Stepwise editing of a minibinder against a cyclin-like domain-containing protein

The target was a cyclin-like domain-containing protein from Percomorphaceae, possibly a single domain of it.

Target sequence: MAVHRGPSTKWLFTREQLENTPSRRCGIEADKELAYRQQAANLIQEIGQRLNVSQLIINTAIVYMHRFYMIHSFTKFNRNIISQTTLFLAAKVEEQPRKLEHVIKIAHAWINPQDPPLDTKSNVSKLSEVLRSLGLCQYIIF

Starting binder sequence: DREEFERLSEKAIDLARKILESGSIDSELLYEFFRTLTQLIDYLDLEDFAQLVFGFFIVSSDDSEDFEKFEKDFEELVEVLERIVRRRR

Co-folded model of the target and the binder:
Amino acid sequence: MAVHRGPSTKWLFTREQLENTPSRRCGIEADKELAYRQQAANLIQEIGQRLNVSQLIINTAIVYMHRFYMIHSFTKFNRNIISQTTLFLAAKVEEQPRKLEHVIKIAHAWINPQDPPLDTKSNVSKLSEVLRSLGLCQYIIF
Amino acid sequence: DREEFERLSEKAIDLARKILESGSIDSELLYEFFRTLTQLIDYLDLEDFAQLVFGFFIVSSDDSEDFEKFEKDFEELVEVLERIVRRRR
């Protein structure tokens, strides 16, 4: 738990907090949660490289992903979606934005290389899912 | 650019009016409105972006099939959009 109030301390967690994340309370074991976090970080790295964003943006997105999953469970928010969401957000925060539809299309192509290219004009479900995730991300920026 | 922002803004507001006037949750109109929003957010600063996407989160989080409840949340989202457009034009 945080010892003092302030922007820099609200993302400092005790050992007990790290062992009692929302994912753990939803039944995900520690090893599985760690694997999910590693997978999401790897996904952010790969998509970020394909988006031609800086390593600073990639690292920022990875931090945002870890912060997100300290307050939300992997059982409720798909790590493939959150990886795209945090990348878009990080690029925007670092003032090197990418278009949201472009981020979604690149992510789809990398995650599903054997599928046809994503048609964002017709895929309402994917668009809505990413937008909704963005609406939850305000607190993780600081 | 500014011309594209104005085009997208006019489109989004026109779609919002059609949705409210229809009296029902028309999935095709909603899809086009949300797609227009995703293009529009590319032009927003962080503060306006955060307000708009939070409004969308509220509208999309209500799984009620009640148009009156949807309408209330949707009108609030449209008010946020209109304020952003007015300020940024």
């Amino acid at each position: 738990m945080a010892v003092h109030r302030g922007p820099s301390t609200k993302w400092l967690f005790t050992r007990e907090q790290l062992e009692n994340t929302p994912s753990r309370r939803c039944g995900i074991e520690a090893d599985k949660e760690l694997a999910y976090r590693q997978q999401a970080a790897n996904l952010i790295q790969e998509i970020g490289q394909r988006l031609n964003v800086s390593q600073l943006i990639i690292n920022t997105a990875i931090v945002y992903m870890h912060r997100f999953y300290m307050i939300h469970s992997f059982t409720k928010f798909n790590r493939n979606i959150i990886s795209q969401t945090t990348l878009f957000l990080a690029a925007k925060v670092e003032e090197q934005p990418r278009k949201l539809e472009h981020v979604i299309k690149i992510a789809h192509a990398w995650i599903n290389p054997q599928d046809p290219p994503l048609d964002t004009k017709s895929n309402v479900s994917k668009l809505s899912e990413v937008l909704r995730s963005l609406g939850l991300c305000q607190y993780i920026i600081f | 650019d500014r011309e594209e922002f104005e085009r997208l803004s006019e489109k989004a507001i026109d779609l919002a009016r059609k949705i409210l006037e229809s009296g029902s949750i028309d999935s095709e109109l909603l899809y086009e409105f949300f797609r227009t929003l995703t293009q529009l957010i590319d032009y927003l600063d962080l503060e306006d972006f955060a307000q708009l996407v939070f409004g969308f989160f509220i509208v999309s989080s209500d799984d009620s099939e009640d148009f009156e409840k949807f309408e209330k949340d949707f009108e609030e989202l449209v008010e946020v959009l209109e304020r952003i457009v007015r300020r940024r034009r």

All structures and effects on binding were predicted computationally, and none was measured.

The first step introduced R35Q/D42F/S60Y, and as a result predicted affinity was neither gained nor lost. On the binder's second helix, Arg35 had rested against target Lys121, whereas Gln35 hydrogen-bonded to target Glu101. Binder Phe42 gave up the aspartate's hydrogen bond to the target's Leu100 backbone, but lay along Pro97, Arg98 and Lys99 and bonded to Lys92 through its own backbone. On the third helix, binder Tyr60 added target Ser128 to the existing Arg132 contact. Gains and losses may have cancelled. The starting design remained the baseline.

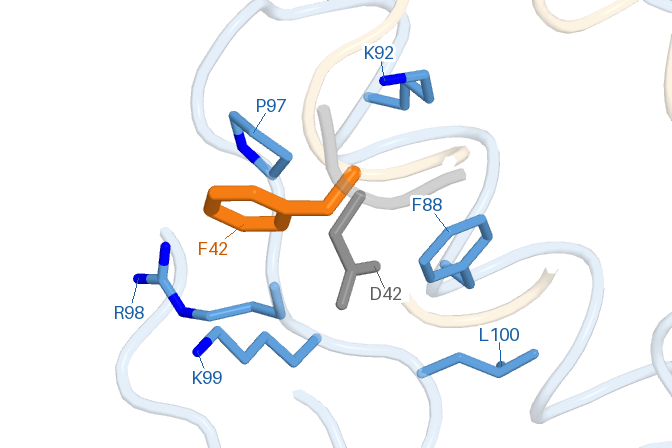
D42F is shown with the old side chain in gray, the new one in orange and target residues, including Lys92, Pro97, Arg98, Lys99 and Leu100, in blue. Dashes in these pictures mark polar contacts in a single prediction; some don't hold up in repeat predictions, and the text doesn't count them.

With R35K in place, the binder was predicted to underperform the baseline. Binder Arg35 had contacted target Lys121, but the lysine variant could not be placed reliably on the target. The edit preserved the positive charge, and no new contacts were available to explain the decline. It was discarded.

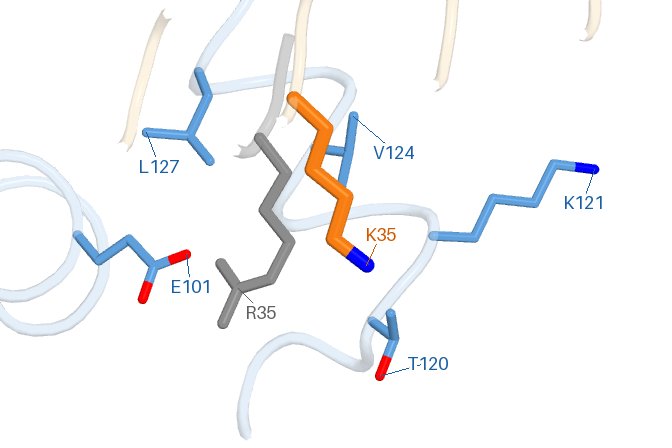
R35K is shown with target Glu101, Thr120, Lys121, Val124 and Leu127.

The predicted affinity conferred by R35Y exceeded that of the baseline. Binder Tyr35 kept the arginine's contact with target Lys121, added contacts with target Glu101 and Leu127, and hydrogen-bonded to Glu101. Tyrosine probably suited this mixed surface because its ring could cover nonpolar atoms while its hydroxyl reached the carboxylate. R35Y was carried forward.

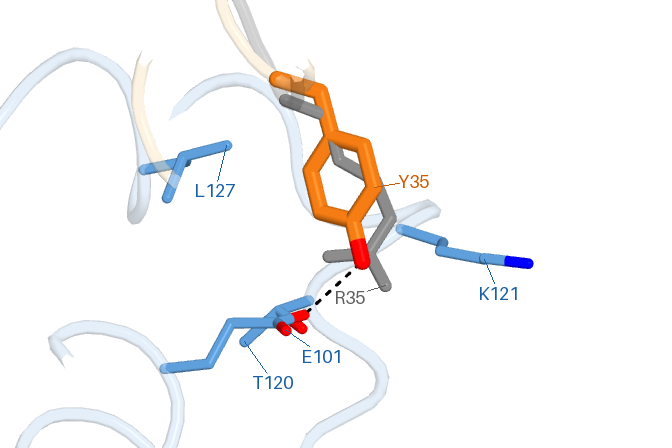
R35Y is shown with target Glu101, Thr120, Lys121 and Leu127.

Carrying E47R, the binder was expected to attach about as firmly as the baseline. Neither glutamate nor arginine at this third-helix position made a lasting contact with the target, which likely explains why reversing the charge mattered little. A contact between binder Phe54 and target Gln138 disappeared without evident cost. The edit was not kept.

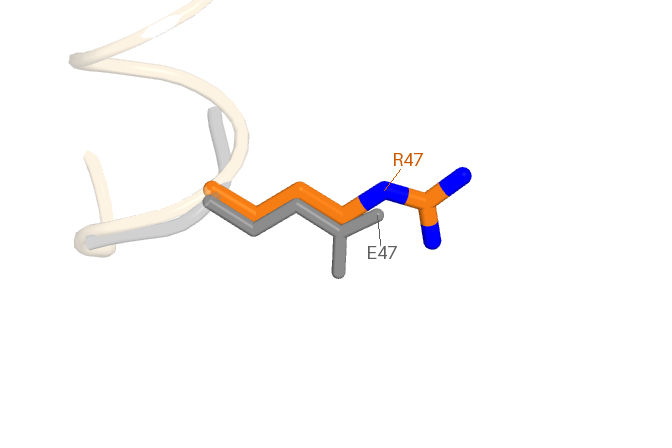
E47R is shown with no target residue near enough to be drawn.

Computed ranking of F57Y placed it above the baseline. Both rings, on the binder's third helix, lay against target Arg132, Gly135 and Leu136. A hydroxyl may be comfortable beside an arginine and exposed backbone, but no new hydrogen bond appeared, and the contacts did not explain the gain. F57Y joined R35Y in the baseline.

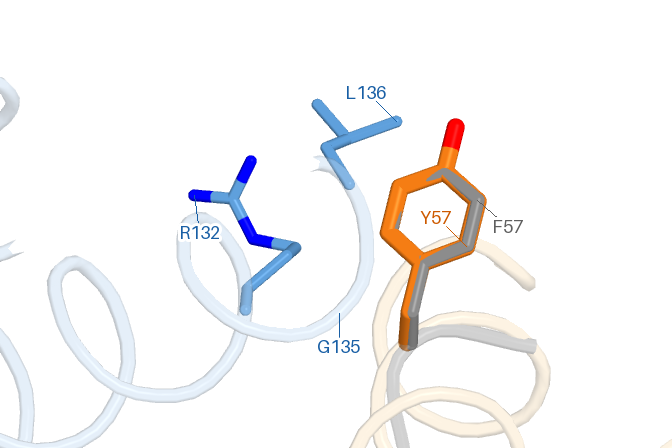
F57Y is shown with target Arg132, Gly135 and Leu136.

As a result of Y35F/F49Y/V53A, much predicted affinity was lost. Lacking the hydroxyl, binder Phe35 no longer engaged target Glu101, although it kept Lys121 and Leu127 and gained Val124. On the third helix, binder Tyr49 lost the contact with target Phe88, and the smaller Ala53 lost target Gly135. Binder Ile41 also lost its backbone hydrogen bond to target Lys92. New contacts from binder Ile41 and Leu46 to target Leu131 and Ile141, respectively, did not compensate. This step could not separate the three edits, and none was retained.

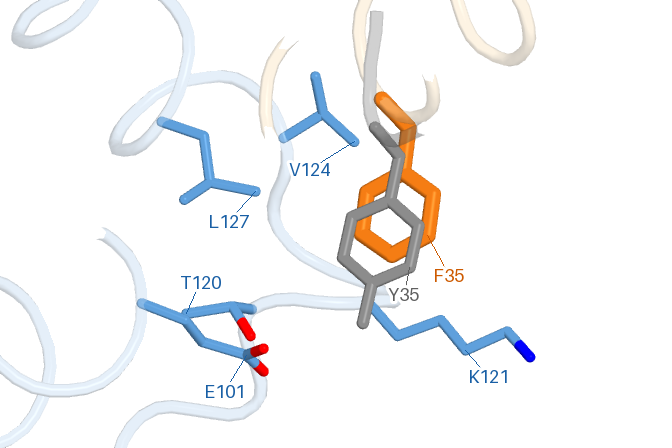
Y35F is shown with target Glu101, Thr120, Lys121, Val124 and Leu127.

With F49V in place, modelled binding was weaker than that of the baseline. Binder Phe49 had spanned target Phe88, Leu89, Lys92 and Leu134, whereas valine reached only Lys92. Elsewhere, binder Leu46 gained target Lys92 and binder Tyr57 lost target Gly135. Although hydrophobic, valine was probably too short to cover this largely nonpolar patch. Phe49 stayed in the binder.

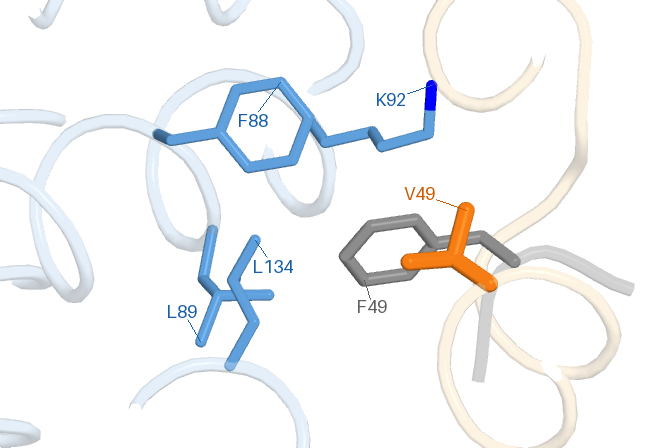
F49V is shown with target Phe88, Leu89, Lys92 and Leu134.

The predicted affinity conferred by S60K trailed that of the baseline. Binder Ser60 had only grazed target Arg132, while Lys60 hydrogen-bonded to target Ser128. Placing a positive charge near the arginine may have cost more than the bond returned, which would fit the apparent tolerance of uncharged tyrosine here in the first step. The edit was dropped.

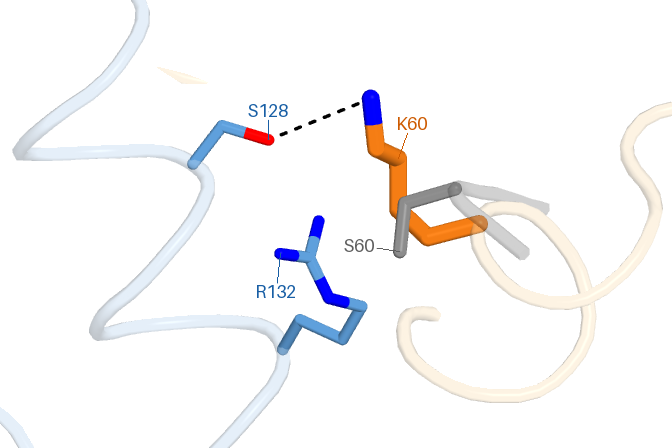
S60K is shown with target Ser128 and Arg132.

Carrying F49Y as its only new edit, the binder was expected to attach far less firmly. Tyrosine touched the same target residues as phenylalanine, namely Phe88, Leu89, Lys92 and Leu134, so the contacts alone offered no explanation. A plausible cause was the burial of a hydroxyl without a hydrogen-bonding partner. This edit could by itself have accounted for the earlier loss with Y35F/F49Y/V53A. The baseline was unchanged.

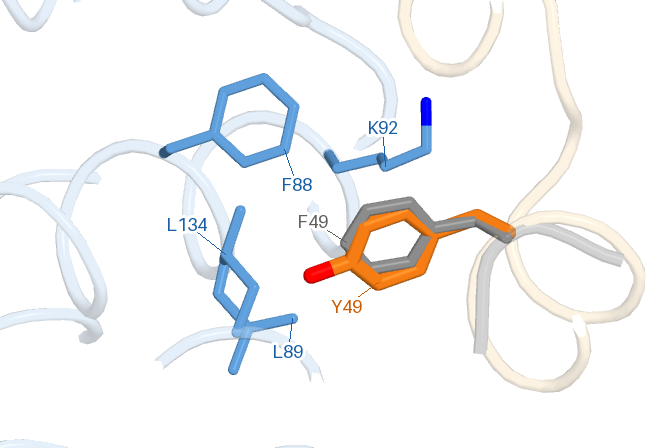
F49Y is shown with target Phe88, Leu89, Lys92 and Leu134.

Computed ranking of D42W placed it level with the baseline. Like phenylalanine before it, binder Trp42 exchanged the aspartate's hydrogen bond to the target's Leu100 backbone for broader contact along Pro97, Arg98 and Lys99. Binder Gln39 also gained a hydrogen bond to target Glu101. The exchange appeared roughly even, and the binder kept Asp42.

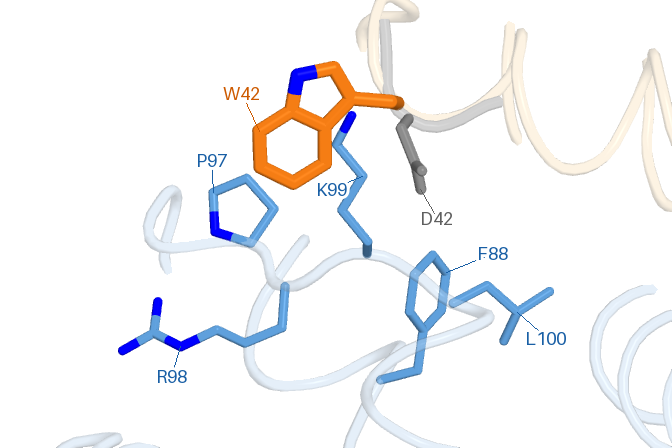
D42W is shown with target Phe88, Pro97, Arg98, Lys99 and Leu100.

As a result of F34I/L46A/A50L, predicted affinity rose substantially. On the second helix, binder Phe34 had only brushed target Ser128 and Leu131, whereas Ile34 settled against Val124 and Ser128. On the third, binder Ala46 gave up the leucine's contact with target Val93, while binder Leu50 pressed against target Gln138 and Ile141, where alanine had scarcely reached Gln138. Better-fitting aliphatic side chains at two loosely engaged positions plausibly outweighed the lost contact, although no single edit could be credited. All three entered the baseline.

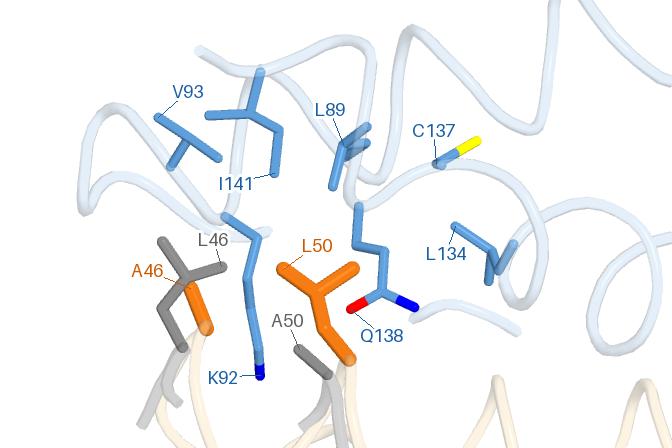
A50L and L46A are shown with target residues including Val93, Cys137, Gln138 and Ile141.

With T38W/F54T/Y57L in place, the binder was predicted to fall far short of the baseline. Binder Thr38, on the second helix, had sat against target Leu100 and Leu127. Binder Phe54 had lightly touched target Gly135 and Gln138, and binder Tyr57 had covered target Arg132, Gly135 and Leu136. The variant yielded no dependable bound arrangement. Tryptophan may have overfilled the threonine's space, but the removal of two aromatic rings could also have contributed. The edits were discarded.

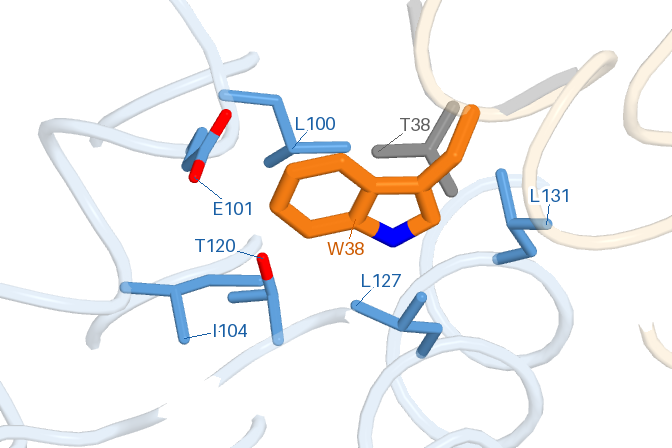
T38W is shown with target residues including Leu100, Ile104, Leu127 and Leu131.

The predicted affinity conferred by L44I/F49Y/L50M trailed that of the baseline. In the binder's loop, Ile44 preserved the hydrogen bond to target Lys92, as expected of a bond made through the backbone. Binder Tyr49 lost target Leu134, binder Met50 exchanged target Ile141 for Leu89 and Cys137 while keeping Gln138, and binder Ile41 lost target Phe88. F49Y was the likeliest cause, given its effect alone, although the decline was smaller here. None of the edits was kept.

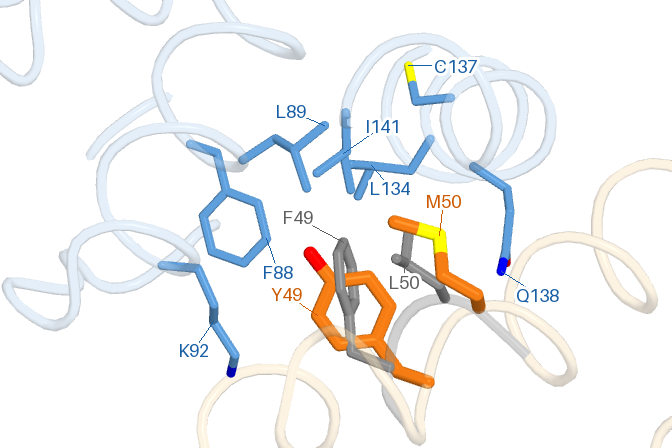
L50M and F49Y are shown with target residues including Phe88, Leu89, Leu134, Cys137, Gln138 and Ile141.

Carrying Y35Q/T38Y/F56E, the binder was expected to attach much less firmly. Its position on the target was uncertain, so only the former contacts could be interpreted. The edits removed the binder's Tyr35 ring from target Glu101, Thr120, Lys121 and Leu127, and added bulk where binder Thr38 had met target Leu100 and Leu127. They also put a charge where binder Phe56, on the third helix, had covered target Ser128, Leu131 and Arg132. Any of these changes could have disrupted the interface, and the baseline stood.

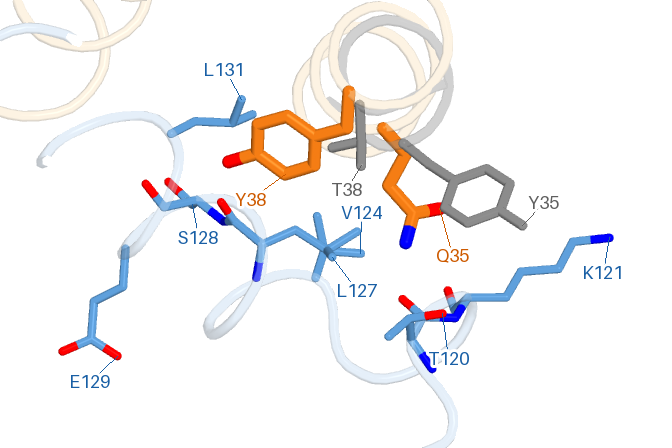
Y35Q and T38Y are shown with the variant superimposed on the earlier design's pose, near target residues including Lys121, Val124, Leu127 and Leu131.

Computed ranking of F54R placed it level with the baseline. Binder Phe54 had skimmed target Gly135 and Gln138, and arginine made similarly glancing contact with these and Leu136. Binder Leu50 gained a backbone hydrogen bond to target Gln138. Position 54 probably lay at the rim of the interface, where a charge could remain in water. The edit was not adopted.

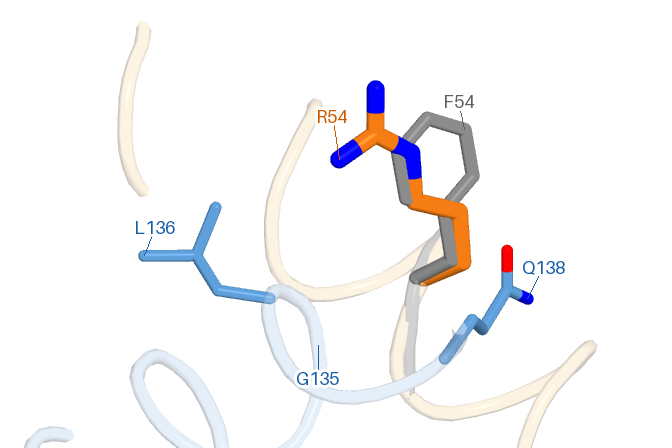
F54R is shown with target Gly135, Leu136 and Gln138.

As a result of V53T, predicted affinity was gained. Binder Val53 had rested on target Leu134 and Gly135, while threonine contacted Leu131 and Leu134 and hydrogen-bonded to the Gly135 backbone. Nearby, binder Ile41, Leu50 and Phe54 gained contacts with target Leu131, Cys137 and Gly135, respectively. Binder Ile41 lost its backbone bond to target Lys92, and binder Phe49 and Leu50 lost target Leu134 and Ile141, respectively. Threonine probably helped by retaining valine's branched shape while adding a hydroxyl that found a partner. The edit was kept.

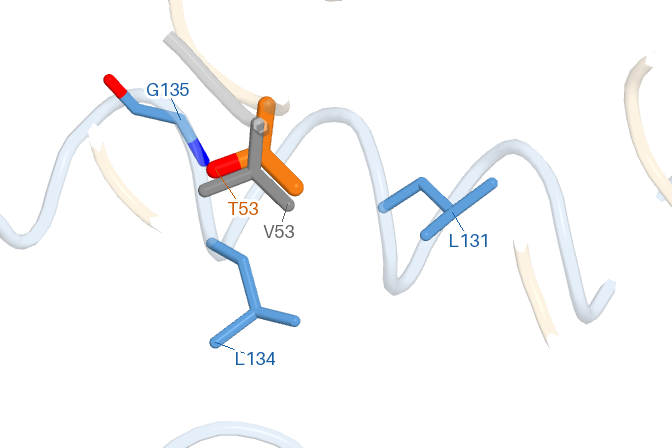
V53T is shown with target Leu131, Leu134 and Gly135.

The best design overall carried F34I/R35Y/L46A/A50L/V53T/F57Y. It was predicted to bind far better than the starting design, and its interface was modelled with confidence.

Final binder sequence: DREEFERLSEKAIDLARKILESGSIDSELLYEFIYTLTQLIDYLDAEDFLQLTFGFYIVSSDDSEDFEKFEKDFEELVEVLERIVRRRR

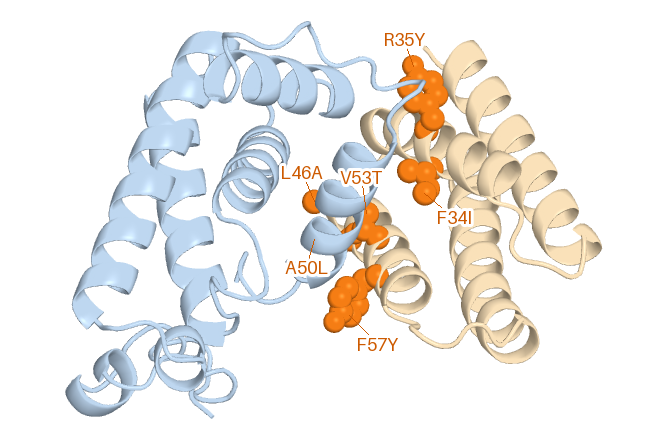
The whole final complex is shown with the target in pale blue, the binder in pale orange and the side chains that differ from the start as orange spheres.

Taken together, the predictions favored a largely hydrophobic face on two binder helices, with hydroxyls at selected sites. On the second helix, they favored Tyr35, which bonded to target Glu101. The best design also had a compact Thr38 against target Leu100 and Leu127, and aliphatic Ile34 and Ile41 against target Val124 and Phe88, respectively. The backbones of binder Asp42 and Leu44 held target Lys92. On the third helix, the predictions favored Phe49 on the target's Phe88 and Leu89 patch, Thr53 bonded to target Gly135, and Tyr57 beside target Arg132. Binder Leu50 and Phe56 extended this face over target Gln138 and Leu131, although neither position was edited alone.

Edits at binder positions 42, 47 and 54 made little predicted difference. The predictions disfavored tyrosine or a short side chain such as valine at position 49, lysine at 35 or 60, and combinations that put a bulky ring at 38 while removing aromatic residues from the interface.